Optimizing an antibody Fv against a betaproteobacterial acyl carrier protein

The target is an acyl carrier protein from Betaproteobacteria: MDILTVIRDFLHDRLEIDPATIQPETTLAELQIDSLMLVELIFECEDKFHVTFERDTPAPKNIGELVVIVEEFIAESKKTEQT

The starting Fv, numbered sequentially along each chain: VH: EVQLVESGGGLVQPDGSLRLSCAVSGYSISGGKRWNWIRQAPGKGLEWVASVLSESNIRYNPSVKGRITISRDDSKNTFYLQMNSLRAEDTAVYYCARDMEYVPAGAFDVWGQGTLVTVSS VL: DIQLTQSPSSLSASVGDRVTITCRASQSLAMFDVLLLNWYQQKPGKAPKLLIYAASYLQSGVPSRFSGSGSGTDFTLTISSLQPEDFATYYCQQGYRTPLTFGQGTKVEIK

All structures and effects here are computed, not measured, with each outcome drawn from a comparison of predicted interfaces.

1. Heavy-chain Y102E with light-chain M31F is predicted to diminish binding. In the parent, Y102 in CDR-H3 only grazes target E40, while M31 in CDR-L1 lies against the hydrophobic helix residues V39 and F43. The variant cannot be placed reliably, so the starting design remains the parent.

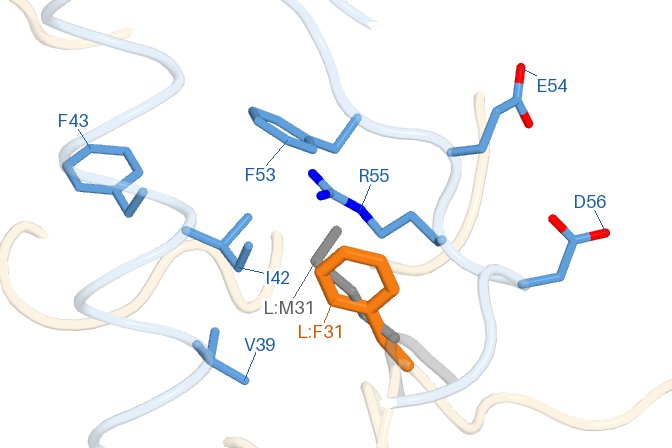
Light-chain M31F near target V39, I42 and F43, with the old side chain gray, the new one orange and target residues blue. Each close-up shows one of several predicted models, with close polar atoms joined by dashes; only those that persist from model to model count as bonds in the text.

2. Heavy-chain P104E and A105V are predicted to be tolerated, without gain. Position 104 trades target L36, V39 and F43 for contact and a backbone hydrogen bond with E40. V105 leaves F43 and only brushes L36, which heavy-chain V103 now reaches. The changes seem to cancel, and the parent stays.

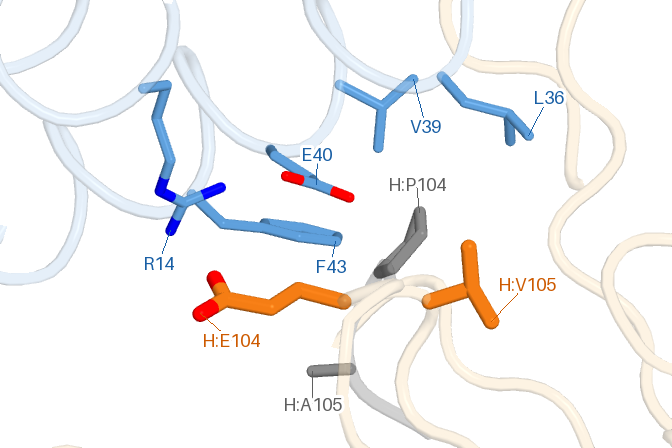
Heavy-chain P104E and A105V with target L36, V39, E40 and F43.

3. With light-chain M31W and F32N, the Fv is expected to be a much weaker binder, and no reliable complex emerges. The parent's F32 nestles among target L38, I42 and loop residues T57 to P60. A polar asparagine probably fills that site poorly, though the bulky tryptophan could also be responsible.

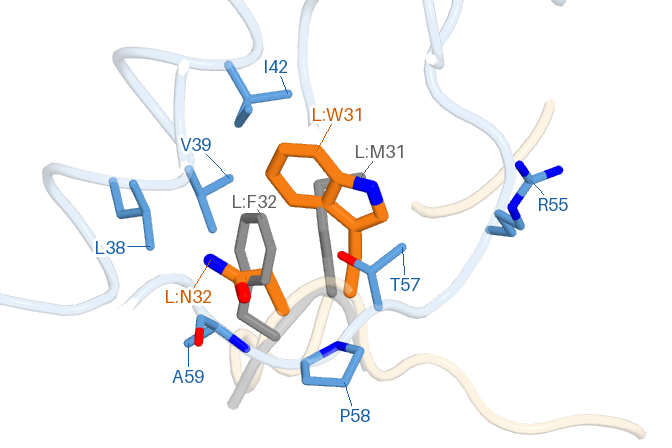
Light-chain F32N and M31W, overlaid on the earlier pose, with target L38, V39, I42 and A59.

4. Heavy-chain P104F is expected neither to help nor to hurt. The phenylalanine keeps proline's contacts with target L36 and V39 but loses F43, while heavy-chain N57 reaches target D47. Extra hydrophobic bulk apparently buys nothing here, and the mutation is dropped.

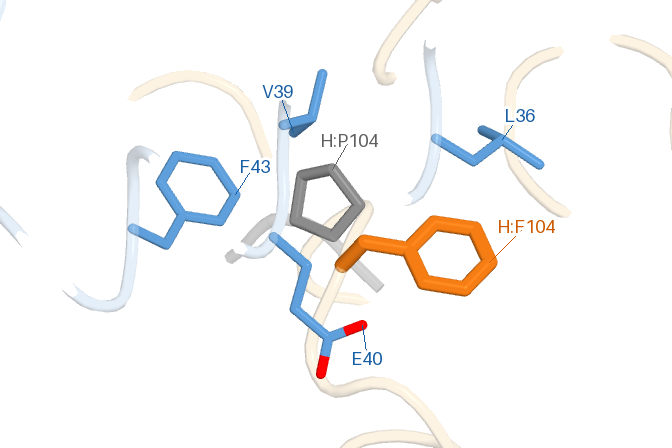
Heavy-chain P104F with target L36, V39 and F43.

5. Heavy-chain A105L and G106R together are predicted to boost binding. L105 covers target L36 and V39, whereas alanine touched F43. Glycine made no consistent contact, but R106 lies along F43 and forms a salt bridge with E46, a natural role for a long, charged side chain where hydrophobic surface meets acid. Heavy-chain N57 and R59 also gain hydrogen bonds to the target backbone at D47 and V51. The pair shares the credit, and this becomes the parent.

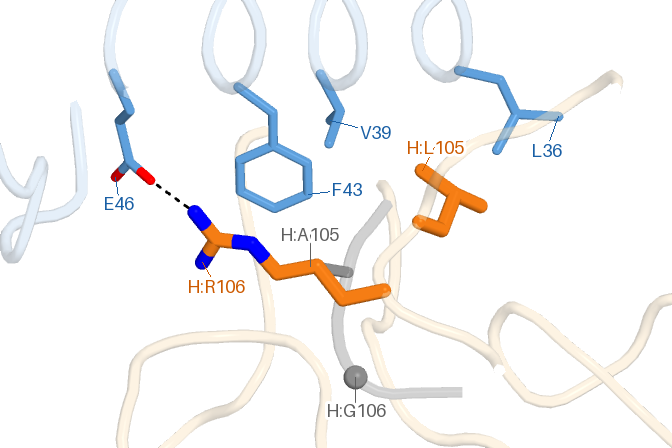
Heavy-chain A105L and G106R with target L36, V39, F43 and E46.

6. Combining heavy-chain L105F and R106K with light-chain F32V and A54P is predicted to be damaging. K106 preserves arginine's contacts, and position 54 stays peripheral. However, F105 loses target V39, V32 retains only L38 and A59 from phenylalanine's broad site, and heavy-chain R59 loses its backbone hydrogen bond. Reduced hydrophobic contact is a plausible cause, and the parent is kept.

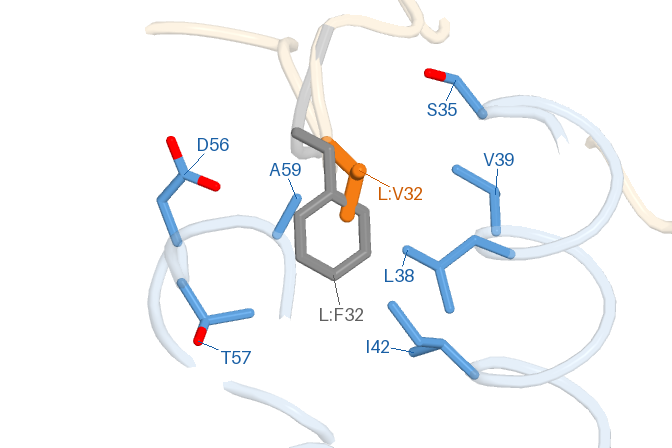
Light-chain F32V with target L38, I42, T57 and A59.

7. The variant carrying heavy-chain N57R and light-chain V34Y is predicted to bind worse. In CDR-H2, R57 exchanges the hydrogen bond to the target D47 backbone for a salt bridge with E44, but sits near the like-charged K48. Y34 loses target V39, and light-chain L36 and Y57 also shed hydrophobic contacts. Either mutation could be at fault, and neither is kept.

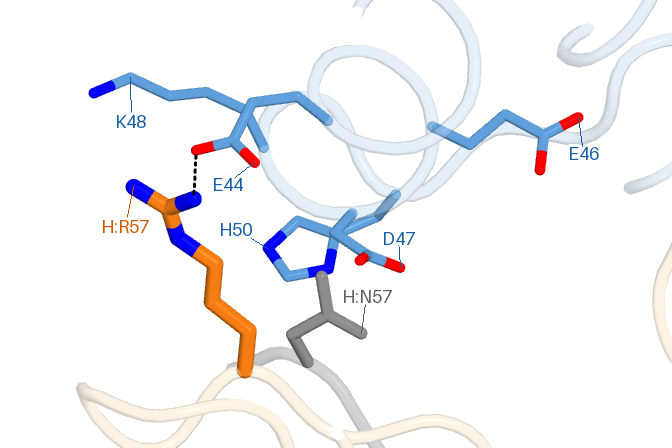
Heavy-chain N57R with target E44, D47 and K48.

8. Heavy-chain N57H and R106K leave predicted binding about the same. H57 gives up the backbone hydrogen bond but rests against target D47 and H50. K106 still touches F43 and pairs with E46, suggesting that either long cation serves. The parent is unchanged.

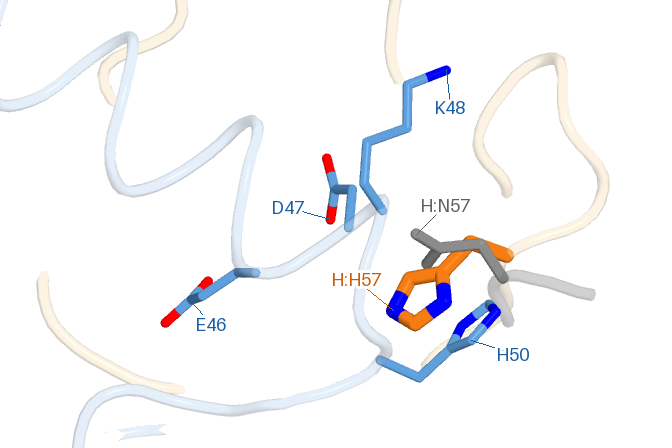
Heavy-chain N57H with target D47 and H50.

9. Heavy-chain N57W, P104I and R106T, together with light-chain V34W, are expected to hurt badly. Threonine cannot reproduce R106's salt bridge with target E46, and tryptophan may crowd the spot where V34 meets target S35, L36 and V39. With no dependable structure for the variant, these remain guesses, and all are discarded.

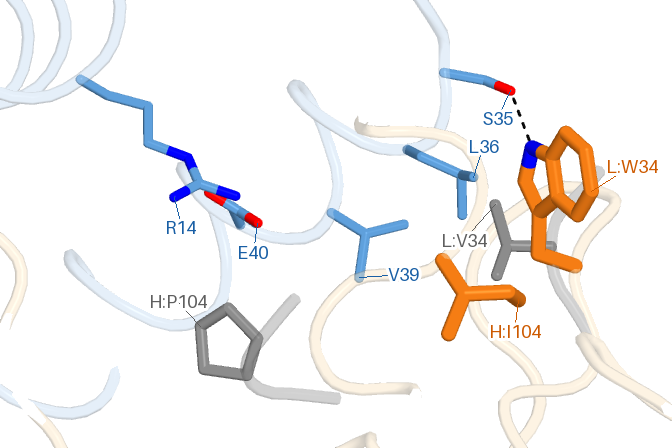
Light-chain V34W and heavy-chain P104I with target S35, L36, V39 and E40.

10. Heavy-chain R34N and R59K are predicted to be tolerated but bring no advantage, so the parent stands. N34 loses the CDR-H1 salt bridge to target D47, while K59 swaps a hydrogen bond to the V51 backbone for a salt bridge with E46. One ion pair may compensate for the other.

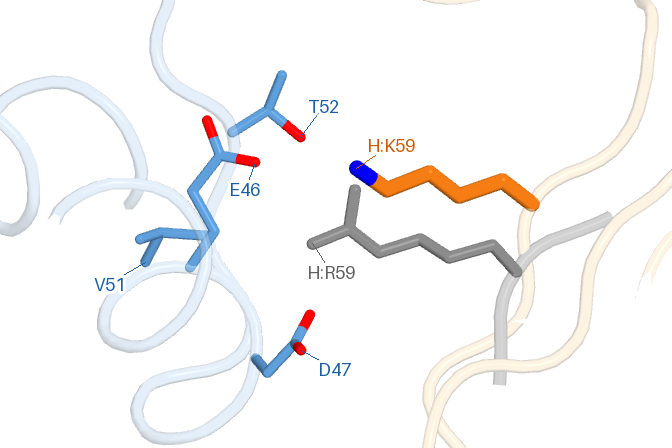
Heavy-chain R59K with target E46, V51 and T52.

11. Light-chain L36I is expected to make little difference and is not adopted. Isoleucine covers target V39 and F43 just as leucine does, as befits a similarly sized aliphatic residue. Light-chain D33 loses its hydrogen bond to target S35 at no evident cost.

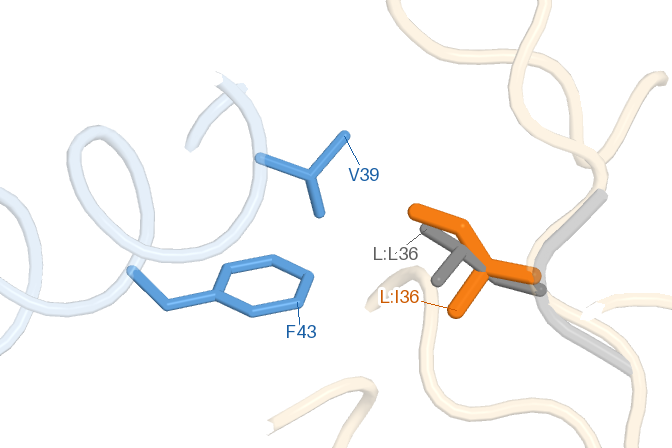
Light-chain L36I with target V39 and F43.

12. Heavy-chain R59V with light-chain L36N is predicted to diminish binding sharply, and the modelled complex becomes uncertain. Valine's side chain cannot donate R59's hydrogen bond to target V51, and asparagine is a polar replacement for a leucine lying on target V39 and F43. Both mismatches may contribute, and the parent stays.

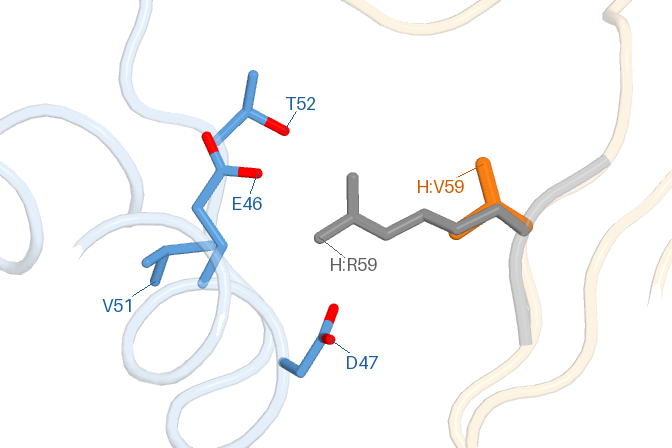
Heavy-chain R59V, overlaid on the earlier pose, with target E46, V51 and T52.

13. Heavy-chain R59S and L105F are expected to give a weaker binder. S59 no longer reaches target V51, and F105 again touches target L36 without V39. Light-chain L36 loses both hydrophobic partners, and heavy-chain N57 its backbone hydrogen bond. L105F recurs from round 6, which makes it suspect, but it is not tested alone. The pair is dropped.

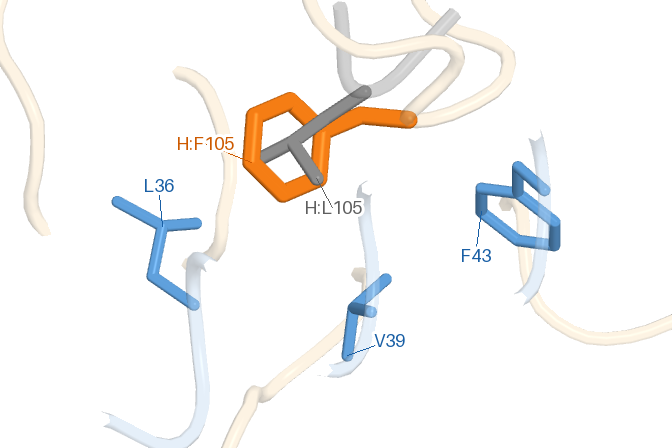
Heavy-chain L105F with target L36, V39 and F43.

14. On its own, heavy-chain Y102E is predicted to be advantageous. Tyrosine skims target R14 and E40, glutamate skims only R14, and light-chain Y57 loses target L36. The contacts do not explain the gain, although attraction to the positive R14 is possible. E102 is carried into the new parent.

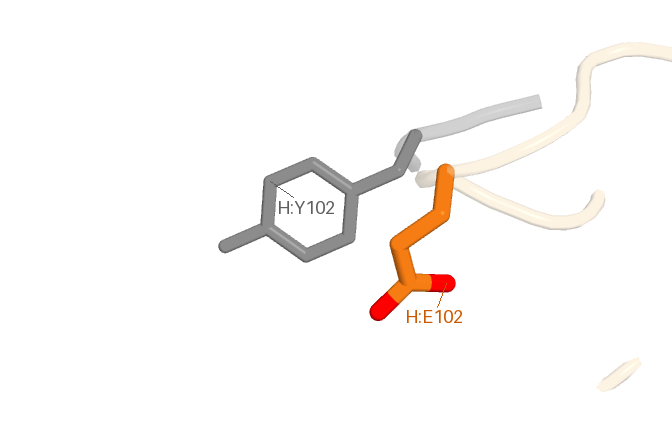
Heavy-chain Y102E, with no target residue near enough to be drawn.

15. Light-chain M31F alone is predicted to be severely damaging and is not kept. Methionine touches target V39, I42 and F43; phenylalanine loses F43, and light-chain D33 loses its hydrogen bond to S35. A rigid ring probably fits this site less well than a flexible aliphatic chain. Together with round 14, this points to M31F as the liability in round 1.

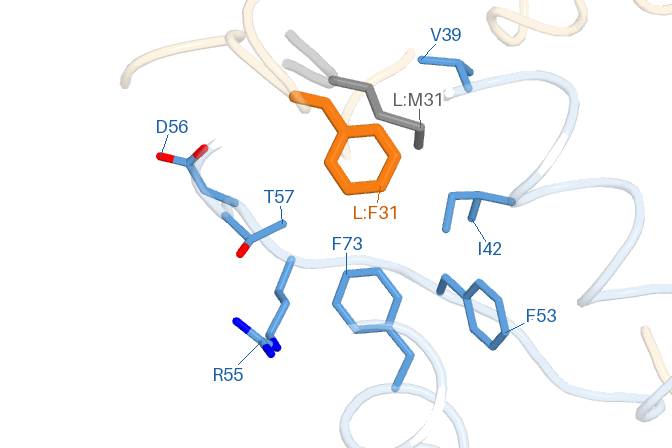
Light-chain M31F with target V39, I42, F53 and D56.

16. With heavy-chain R34I and N57K plus light-chain V34L and Y96E, the Fv is predicted to bind far worse and has no trustworthy placement. The heavy-chain mutations replace two residues that engage target D47. L34 adds bulk beside target L36 and V39, and E96 may bring negative charge near D56. The causes cannot be separated, and the parent is retained.

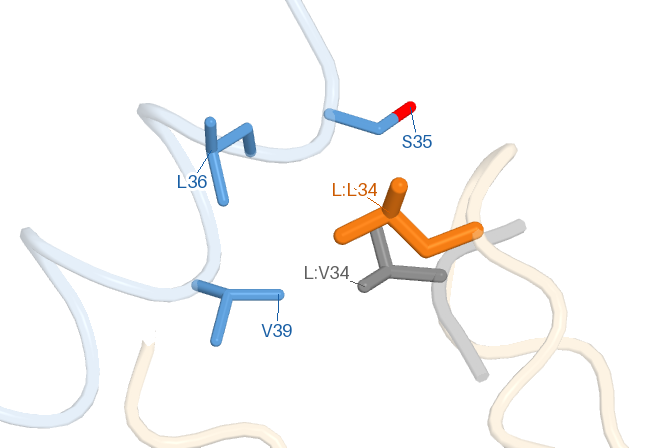
Light-chain V34L with target S35, L36 and V39.

17. Heavy-chain P104K with light-chain M31L is expected to help. Proline touched only target E40 in the parent, whereas K104 runs along E40, F43 and E44, makes a backbone hydrogen bond with E40, and forms salt bridges with E44 and D47. L31 keeps V39 but trades I42 and F43 for D56. The lysine's match to this acidic helix face is the likelier source of the gain, though it is not isolated. Both mutations enter the parent.

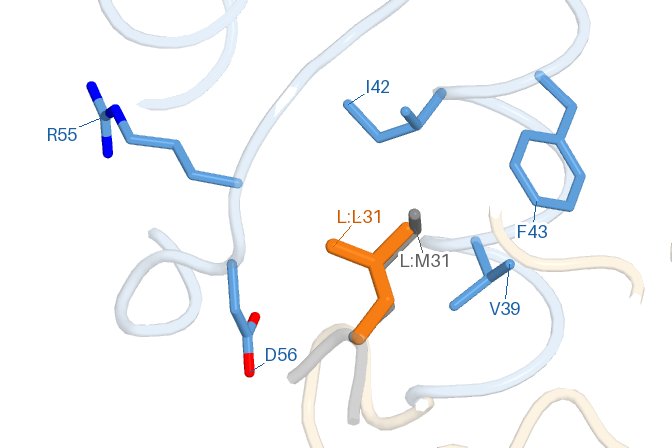
Light-chain M31L with target V39, I42, F43 and D56.

18. Heavy-chain R59K and V103P, with light-chain L31M and T98P, are predicted to boost binding. The restored M31 recovers target I42 and F43, and P103 adds target L36 to its contact with E40. Heavy-chain E101 gains a salt bridge and a backbone hydrogen bond with R14, perhaps because proline stiffens CDR-H3. K59 keeps the hydrogen bond to T52 but loses arginine's links to E46 and V51, while P98 only brushes T52. The gain belongs to the set, which is kept.

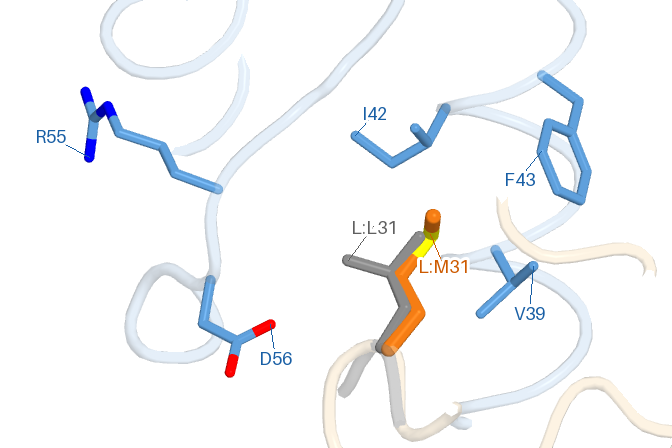
Light-chain L31M with target V39, I42 and F43.

The round 18 design is the best overall, with a confidently modelled interface, and is expected to be a much stronger binder than the start. It carries heavy-chain R59K, Y102E, V103P, P104K, A105L and G106R, and light-chain T98P.

Final sequence: VH: EVQLVESGGGLVQPDGSLRLSCAVSGYSISGGKRWNWIRQAPGKGLEWVASVLSESNIKYNPSVKGRITISRDDSKNTFYLQMNSLRAEDTAVYYCARDMEEPKLRAFDVWGQGTLVTVSS VL: DIQLTQSPSSLSASVGDRVTITCRASQSLAMFDVLLLNWYQQKPGKAPKLLIYAASYLQSGVPSRFSGSGSGTDFTLTISSLQPEDFATYYCQQGYRPPLTFGQGTKVEIK

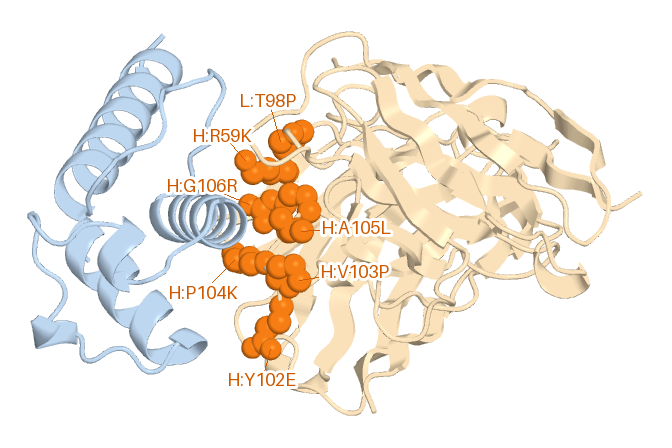
The final complex, with the target pale blue, the binder pale orange and side chains that differ from the start as orange spheres.

The predictions favor a binder that covers the target's hydrophobic L36, V39, I42 and F43 with modestly sized nonpolar side chains: methionine at light-chain 31, valine at light-chain 34, leucine or isoleucine at light-chain 36, and leucine at heavy-chain 105. Light-chain F32 supplies the large aromatic that reaches target L38, I42 and the T57 to P60 loop.

Around that core, they favor complementary charge. Long cations at heavy-chain 104 and 106 lie across target F43 and reach E44, E46 and D47, while glutamates at heavy-chain 101 and 102 both pair with target R14 in the final model. Heavy-chain N57 and a long basic residue at 59 add hydrogen bonds near target D47 and T52.

The clearest thing to avoid is phenylalanine at light-chain 31. On weaker evidence from combined mutations, the predictions also disfavor aromatics at light-chain 34 and heavy-chain 105, smaller residues at light-chain 32, a polar residue at light-chain 36, short side chains at heavy-chain 59, and positive charge at heavy-chain 57, beside target K48.